The target is a DUF2642 domain-containing protein from a candidate division NC10 bacterium.

Target sequence: MKDAVSRFVGQKVIIHLAANWAVIGTVAGVAGDTAEVRDEAGVSTFVNLDRIITIEPYRVQAGTGHYI

Starting minibinder sequence: SEQEAVVRYFRRKQRSMSPDEFAILMRLNIAYIIGMGLSRRALRRIIRLLRRAARSRKLSARNRRDVRRMIRTLRRLL

This is the structural model for those sequences.
Amino acid sequence: MKDAVSRFVGQKVIIHLAANWAVIGTVAGVAGDTAEVRDEAGVSTFVNLDRIITIEPYRVQAGTGHYI
Amino acid sequence: SEQEAVVRYFRRKQRSMSPDEFAILMRLNIAYIIGMGLSRRALRRIIRLLRRAARSRKLSARNRRDVRRMIRTLRRLL
Repeated sequence: MKDAVSRFVGQKVIIHLAANWAVIGTVAGVAGDTAEVRDEAGVSTFVNLDRIITIEPYRVQAGTGHYI
Repeated sequence: SEQEAVVRYFRRKQRSMSPDEFAILMRLNIAYIIGMGLSRRALRRIIRLLRRAARSRKLSARNRRDVRRMIRTLRRLL
């Protein structure tokens, strides 16, 4: 997972986490077991790599199959 | 509390993201939000954020329909 997330540094992504949680933002970096994800305002969310299920590039139509 | 933190997180995102991006974020997290068992107060606050996004002329037709559906879904929990 660390190597996979590192390939997205500088890219806007959708990160799918356990418990039906998801984060959108630009991968700012990976340090230890943590990824830093920033939104357009520069606000960081820190994500534990062990909680990541998938990472994908952000697209306007991303997540269309996640309707409840 | 955890519920207050979640509401605060989405309020921050509603203010910092474009309306379309916020709509996608909420759609991706709607199952999590429903599963939390939010209080009526917290649910009303989340619905308010969705309504605020729905007022934007920049919101696409697809995302507007999704936001309206999410509002209706959350209102059933009140």

Every verdict on binding here is computed from a predicted structure, and nothing is measured.

## Candidate 1: Y32F

Binder Tyr32, in helix 2, rests against target Asn20 and Trp21. Does Y32F leave predicted binding better or worse than in the starting design?

Neither; the two look about equal. Phe32 meets the same residues, although binder Asn29 loses touch with target Trp21. The hydroxyl appears to contribute little. The starting design remains the current lead.

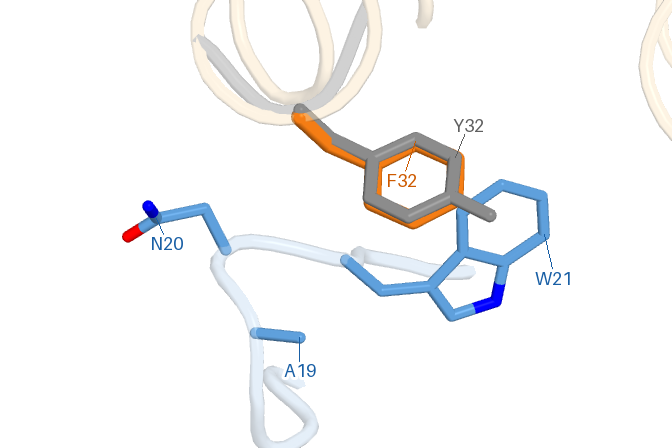
Y32F beside target Ala19, Asn20 and Trp21, with the old side chain gray, the new one orange and target residues blue. Each close-up shows one of several predicted models, with close polar atoms joined by dashes; some don't hold up in repeat predictions, and the text doesn't count them.

## Candidate 2: L25F

Binder Leu25, in helix 2, contacts Ile24 on a target strand. What does L25F do to affinity?

It reduces predicted affinity, and the binder has no reliable placement on the target. Phenylalanine is still hydrophobic, so its larger, rigid ring is the likely difficulty. Leu25 stays.

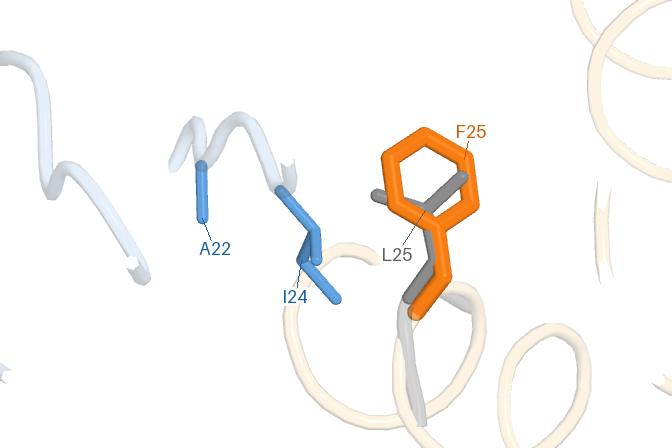
L25F beside target Ala22 and Ile24.

## Candidate 3: N29M

Binder Asn29, in helix 2, touches target Trp21 and Ala22 and hydrogen-bonds to the Ala22 backbone. Which way does affinity move with N29M?

Downward, in the prediction, and the binding arrangement becomes uncertain. Methionine lacks the amide that probably suits this exposed stretch of strand backbone. Asn29 is kept.

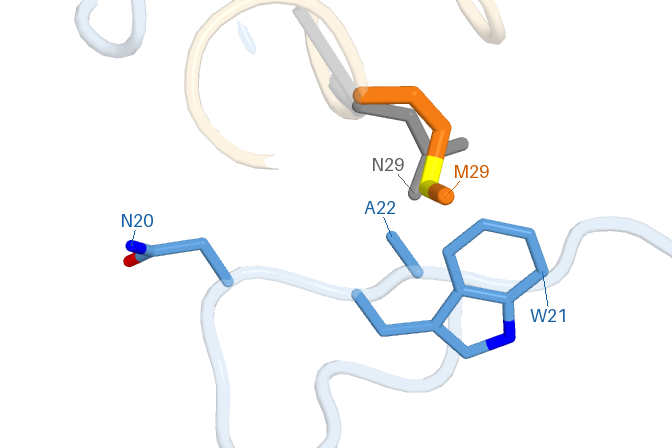
N29M laid onto the earlier design's pose, with target Asn20, Trp21 and Ala22.

## Candidate 4: R27S and L28Y

In helix 2, binder Arg27 hydrogen-bonds to the backbone of target Ala62 and touches Tyr67, while binder Leu28 sits against target Ile14, Ala22 and Ile24. Is binding better or worse with R27S and L28Y together?

Predicted binding is worse, with no dependable pose. Serine may be too short for arginine's hydrogen bond, and tyrosine may crowd a nonpolar patch, but the effects cannot be separated. Neither replacement is adopted.

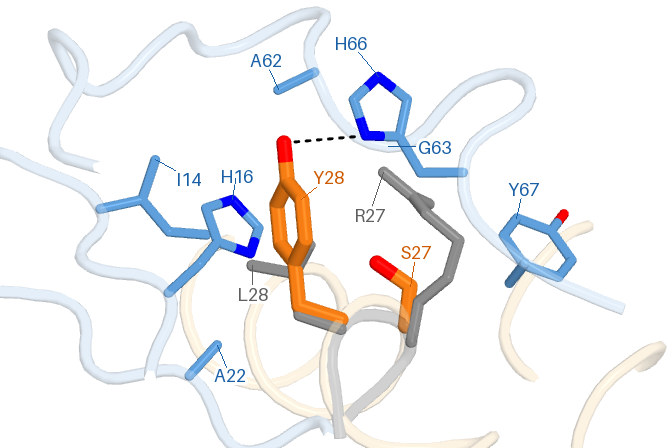
R27S and L28Y with target residues including Ile14, Ala22, Ala62 and Tyr67.

## Candidate 5: Y32R

Binder Tyr32 still lies against target Asn20 and Trp21. How does Y32R affect affinity?

It raises predicted affinity. Arg32 keeps both contacts. Elsewhere, binder Val6 and Met36 now reach target Trp21, and binder Ile24 meets the target's own Ile24, while binder Tyr9 and Ala31 lose target Trp21 and Asn20, respectively. Arginine's long, flexible side chain can lie along an aromatic ring and may let the helices settle more favorably. This candidate becomes the current lead.

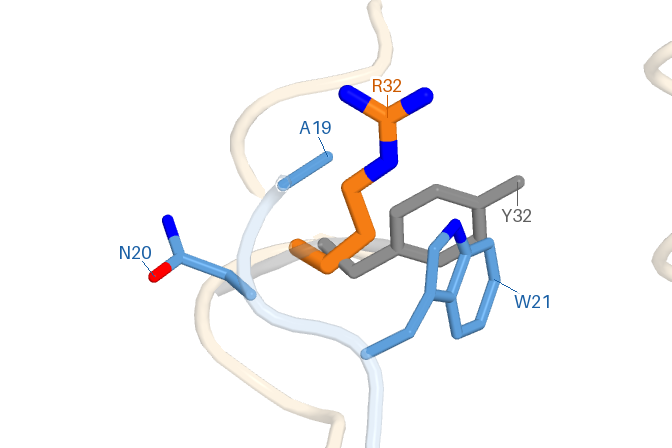
Y32R beside target Ala19, Asn20 and Trp21.

## Candidate 6: L28Q

Binder Leu28 covers the target strand residues Ile14, Ala22 and Ile24. In which direction does L28Q move affinity?

Predicted affinity moves sharply downward, and no convincing complex emerges. Glutamine is near leucine in size, but these hydrocarbon side chains probably offer its amide nothing in return for shedding water. Leu28 stays.

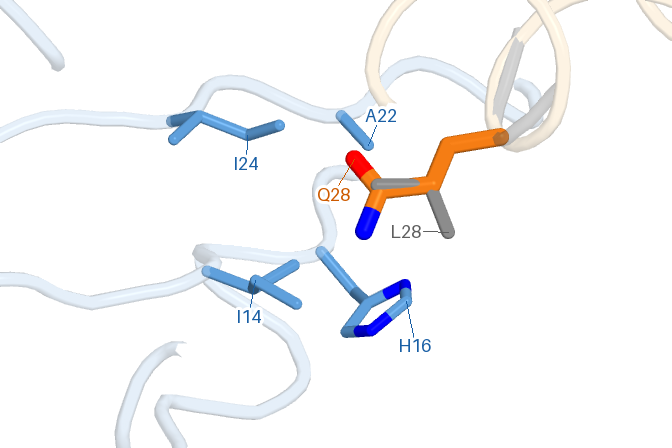
L28Q laid onto the earlier design's pose, with target Ile14, His16, Ala22 and Ile24.

## Candidate 7: L28S

L28S puts a small side chain where binder Leu28 meets target Ile14, Ala22 and Ile24. Does this candidate bind better or worse than the current lead?

It is predicted to bind far worse, and its position on the target is uncertain. Short, polar serine would probably leave the hydrophobic patch poorly covered. The replacement is dropped.

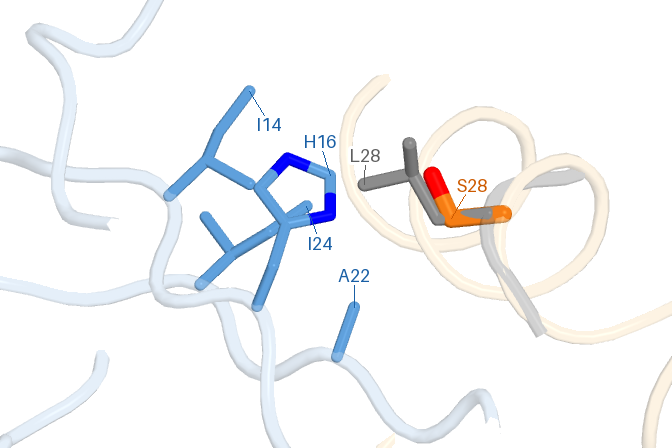
L28S superimposed on the earlier design's pose, with target Ile14, His16, Ala22 and Ile24.

## Candidate 8: R62V

Binder Arg62, in helix 4, only grazes target Thr64. What does R62V do to affinity?

It leaves computed affinity about where it is. Val62 contacts target Gly63 and Thr64, while binder Met36 loses target Trp21. This position seems peripheral, with little riding on its charge or length. The current lead keeps Arg62.

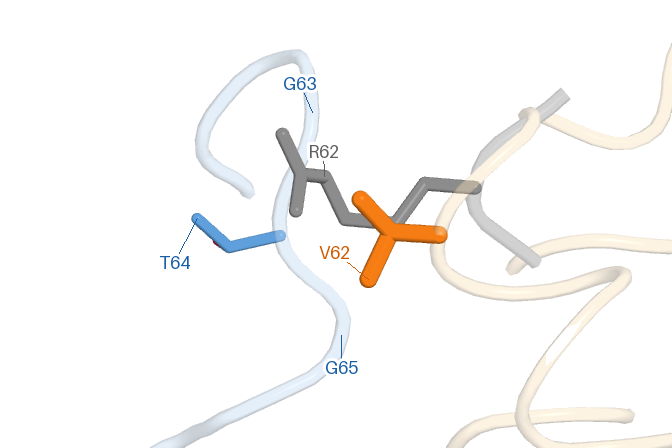
R62V beside target Gly63, Thr64 and Gly65.

## Candidate 9: N29F

Binder Asn29 lies against target Trp21 and Ala22, hydrogen-bonded to the latter's backbone. Where does affinity go with N29F?

Steeply downward, by prediction, with no trustworthy pose to inspect. Although phenylalanine can pair with tryptophan, its ring cannot supply the hydrogen bond and may be too bulky this close to the strand. Asn29 remains.

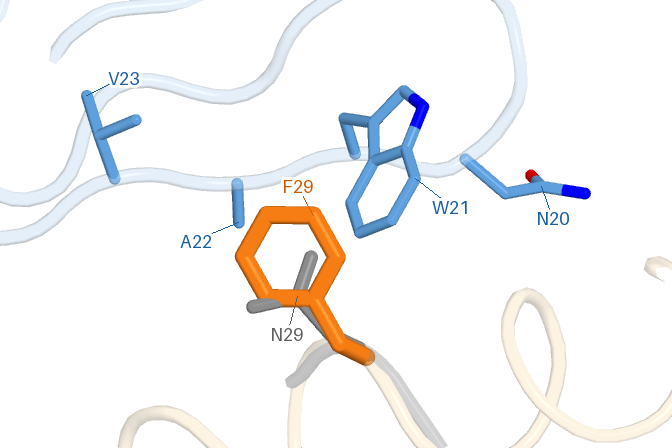
N29F laid onto the earlier design's pose, with target Asn20, Trp21, Ala22 and Val23.

## Candidate 10: L28M

L28M exchanges one hydrophobic side chain for another where binder Leu28 touches target Ile14, Ala22 and Ile24. Is binding better or worse?

Modelled binding is far worse, and the binder cannot be placed reliably. Hydrophobicity alone appears insufficient. Taken with the glutamine and serine results, this suggests that the patch favors leucine's branched shape as well. Leu28 is retained.

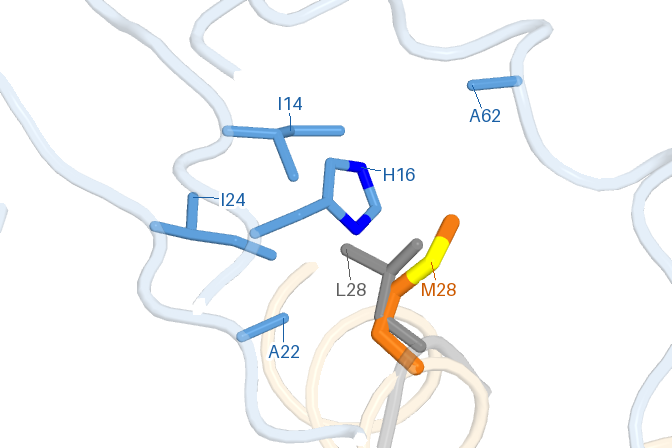
L28M beside target Ile14, His16, Ala22, Ile24 and Ala62.

## Candidate 11: E21Y

Binder Glu21, in helix 2, forms a salt bridge with target Lys12 and touches Tyr58, but also sits near the target's negatively charged Glu40. What happens to affinity with E21Y?

Predicted affinity falls greatly, leaving no well-defined complex. Losing the salt bridge, perhaps along with crowding by the ring, probably outweighs any relief from repulsion. The current lead is unchanged.

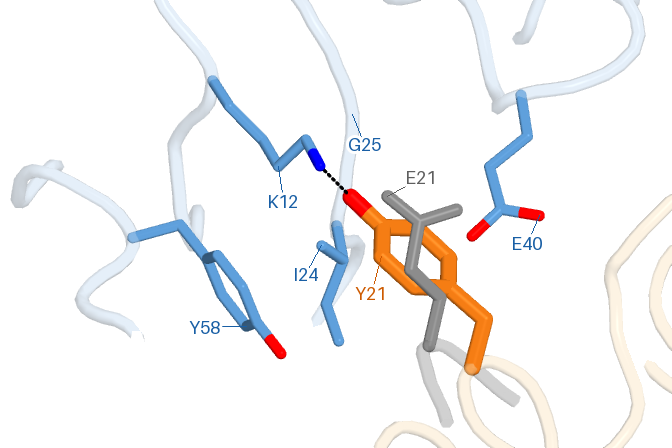
E21Y with target residues including Lys12, Glu40 and Tyr58.

## Candidate 12: N29Y

N29Y offers a ring and a hydroxyl in place of binder Asn29, which touches target Trp21 and bonds to the Ala22 backbone. Which way does affinity move?

Far downward, according to the prediction, and the pose is again uncertain. Tyrosine can form hydrogen bonds, but its hydroxyl likely sits too far out to stand in for a compact amide. Asn29 stays.

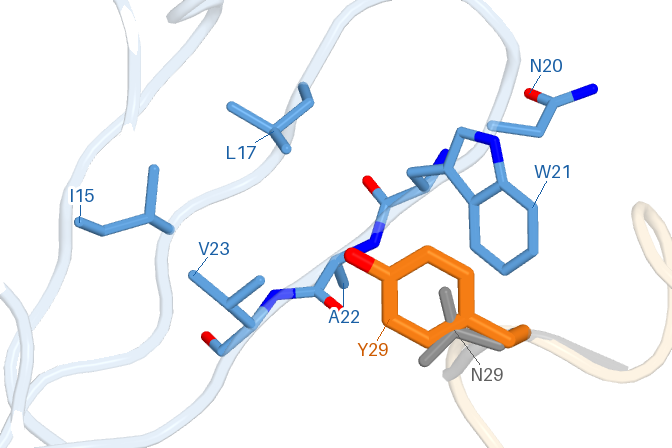
N29Y laid onto the earlier design's pose, with target residues including Asn20, Trp21, Ala22 and Val23.

## Candidate 13: I24R and R27N

In helix 2, binder Ile24 contacts target Ile24, Tyr58 and Val60, while binder Arg27 now only brushes target Ala62 and Gly63. Do I24R and R27N together leave binding better or worse?

Better, in the prediction. Arg24 touches target Ile24 and Gln61 and hydrogen-bonds to both Gln61 and the Arg59 backbone. Asn27 has no consistent target contact, and binder Val6 loses target Trp21. Arginine plausibly covers nonpolar surface with its stem while its tip reaches the polar loop, though neither replacement can be credited alone. Both pass into the current lead.

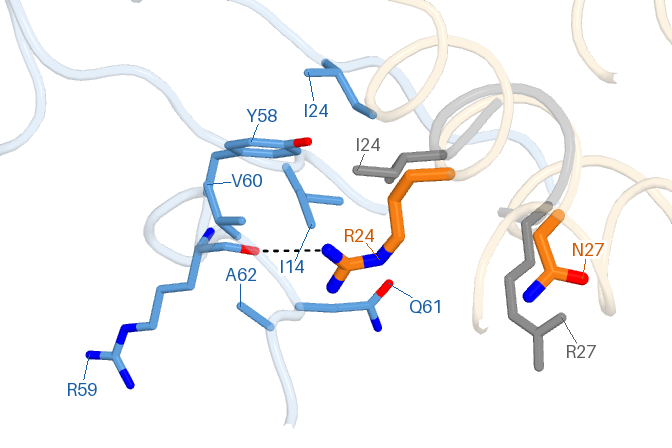
I24R and R27N with target residues including Ile24, Tyr58, Arg59, Gln61 and Ala62.

## Candidate 14: E21D

Binder Glu21 still pairs with target Lys12, touches Tyr58 and lies near Glu40. What does shortening it through E21D do to affinity?

It raises computed affinity. Asp21 preserves the salt bridge and now hydrogen-bonds to target Tyr58, although Glu40 remains close. The shorter side chain seems to position its carboxylate to serve two partners. Asp21 joins the current lead.

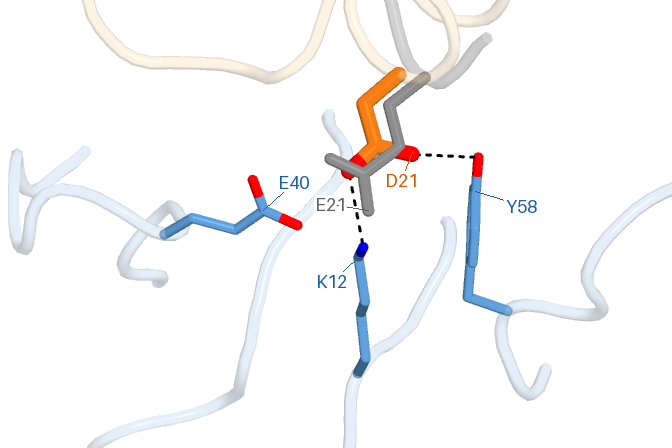
E21D beside target Lys12, Glu40 and Tyr58.

## Candidate 15: N29D

In the current lead, binder Asn29 touches target Ala22 and hydrogen-bonds to its backbone. In which direction does affinity move with N29D, which keeps the size and adds a charge?

Predicted affinity drops steeply. Asp29 still bonds to the Ala22 backbone and touches target Trp21. Binder Asp21 gains packing against target Tyr58, while binder Leu25 loses target Val23. These small shifts hardly explain so large a loss. Burying a charge may be costly, and aspartate cannot donate a hydrogen bond as asparagine can. Asn29 is kept.

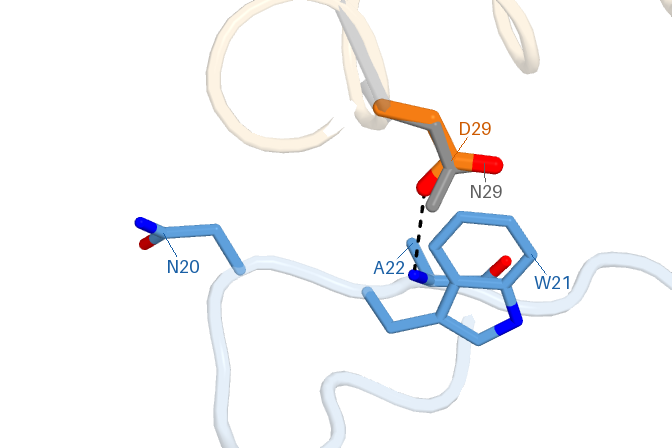
N29D beside target Asn20, Trp21 and Ala22.

## Candidate 16: T73I

Binder Thr73, in helix 4, makes no lasting contact with the target. Does T73I leave binding better or worse?

Neither; predicted binding is about equal. Ile73 does not engage the target either, which probably explains the indifference. The current lead keeps Thr73.

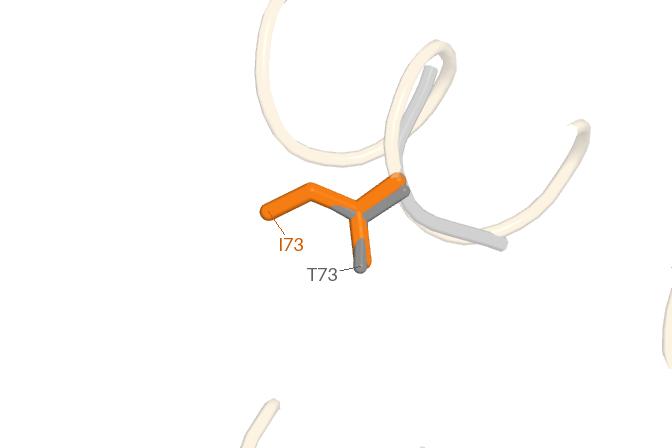
T73I, with no target residue close enough to be drawn.

## Candidate 17: S16K and R24S

Binder Ser16, in helix 1, hydrogen-bonds to target Asp39 and touches Val43, while binder Arg24 lies along target Ile24, Tyr58 and Gln61. What do S16K and R24S do to affinity?

They greatly reduce predicted affinity, and no credible pose remains. Lysine might complement Asp39 in charge yet be too long for the site, and serine at 24 would give up arginine's reach. Either or both could be responsible, and neither is carried forward.

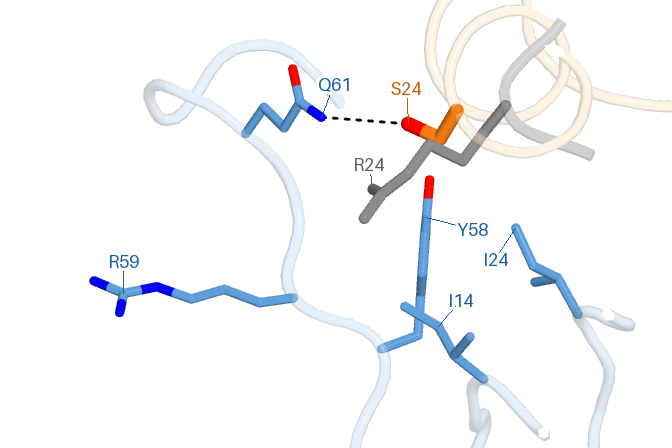
R24S beside target Ile14, Ile24, Tyr58, Arg59 and Gln61.

## Candidate 18: R12I

Binder Arg12, in helix 1, leans on Val43 in a target strand. Which way does affinity move with R12I?

Upward, in the prediction. Ile12 makes only glancing contact with Val43, but binder Ser16 gains a backbone-to-backbone hydrogen bond with target Ala41. The benefit may be indirect, with the smaller side chain letting the end of helix 1 settle against the target loop. Ile12 enters the current lead.

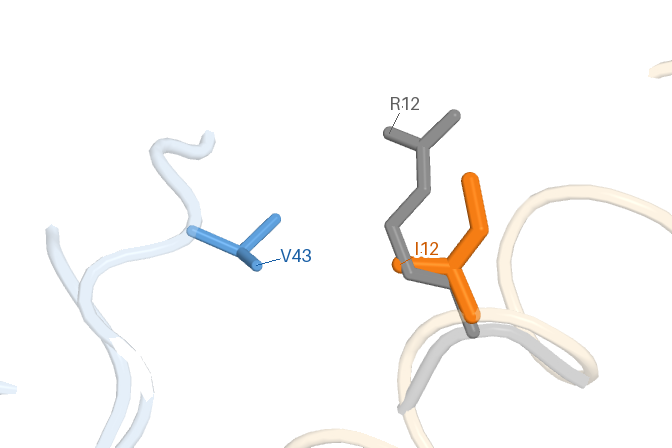
R12I beside target Val43.

## What the predictions favor

The best design overall is candidate 18, which carries R12I, E21D, I24R, R27N and Y32R and is predicted to bind far better than the start, with a confidently modelled interface.

Final sequence: SEQEAVVRYFRIKQRSMSPDDFARLMNLNIARIIGMGLSRRALRRIIRLLRRAARSRKLSARNRRDVRRMIRTLRRLL

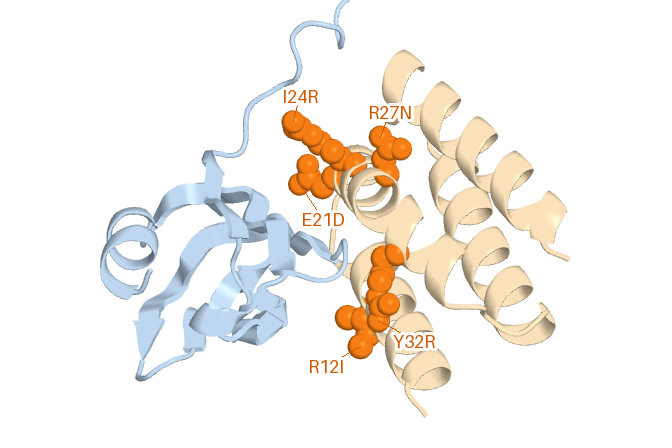
The whole final complex, with the target pale blue, the binder pale orange and side chains that differ from the start as orange spheres.

Binder helix 2 carries the center of the interface. The predictions favor leucines at 25 and 28 against the target's nonpolar Ile14, Ala22, Val23 and Ile24, and a small, neutral asparagine at 29 bonded to the Ala22 backbone.

Around that center, they favor a short acid at binder position 21 for target Lys12 and Tyr58, and arginine at 32 against target Asn20 and Trp21. Arginine at 24, reaching target Arg59 and Gln61, is favored in combination with asparagine at 27. In helix 1, isoleucine is preferred to arginine at 12. Binder Val6 and Phe10 meet target Trp21, and binder Lys13 and Ser16 engage target Asp39, though none of these four is varied alone.

The predictions argue against aromatic rings at binder positions 21, 25 and 29, against methionine or aspartate at 29, and against polar side chains or even methionine at 28. The replacements tried at 62 and 73 in helix 4 make little difference to computed binding.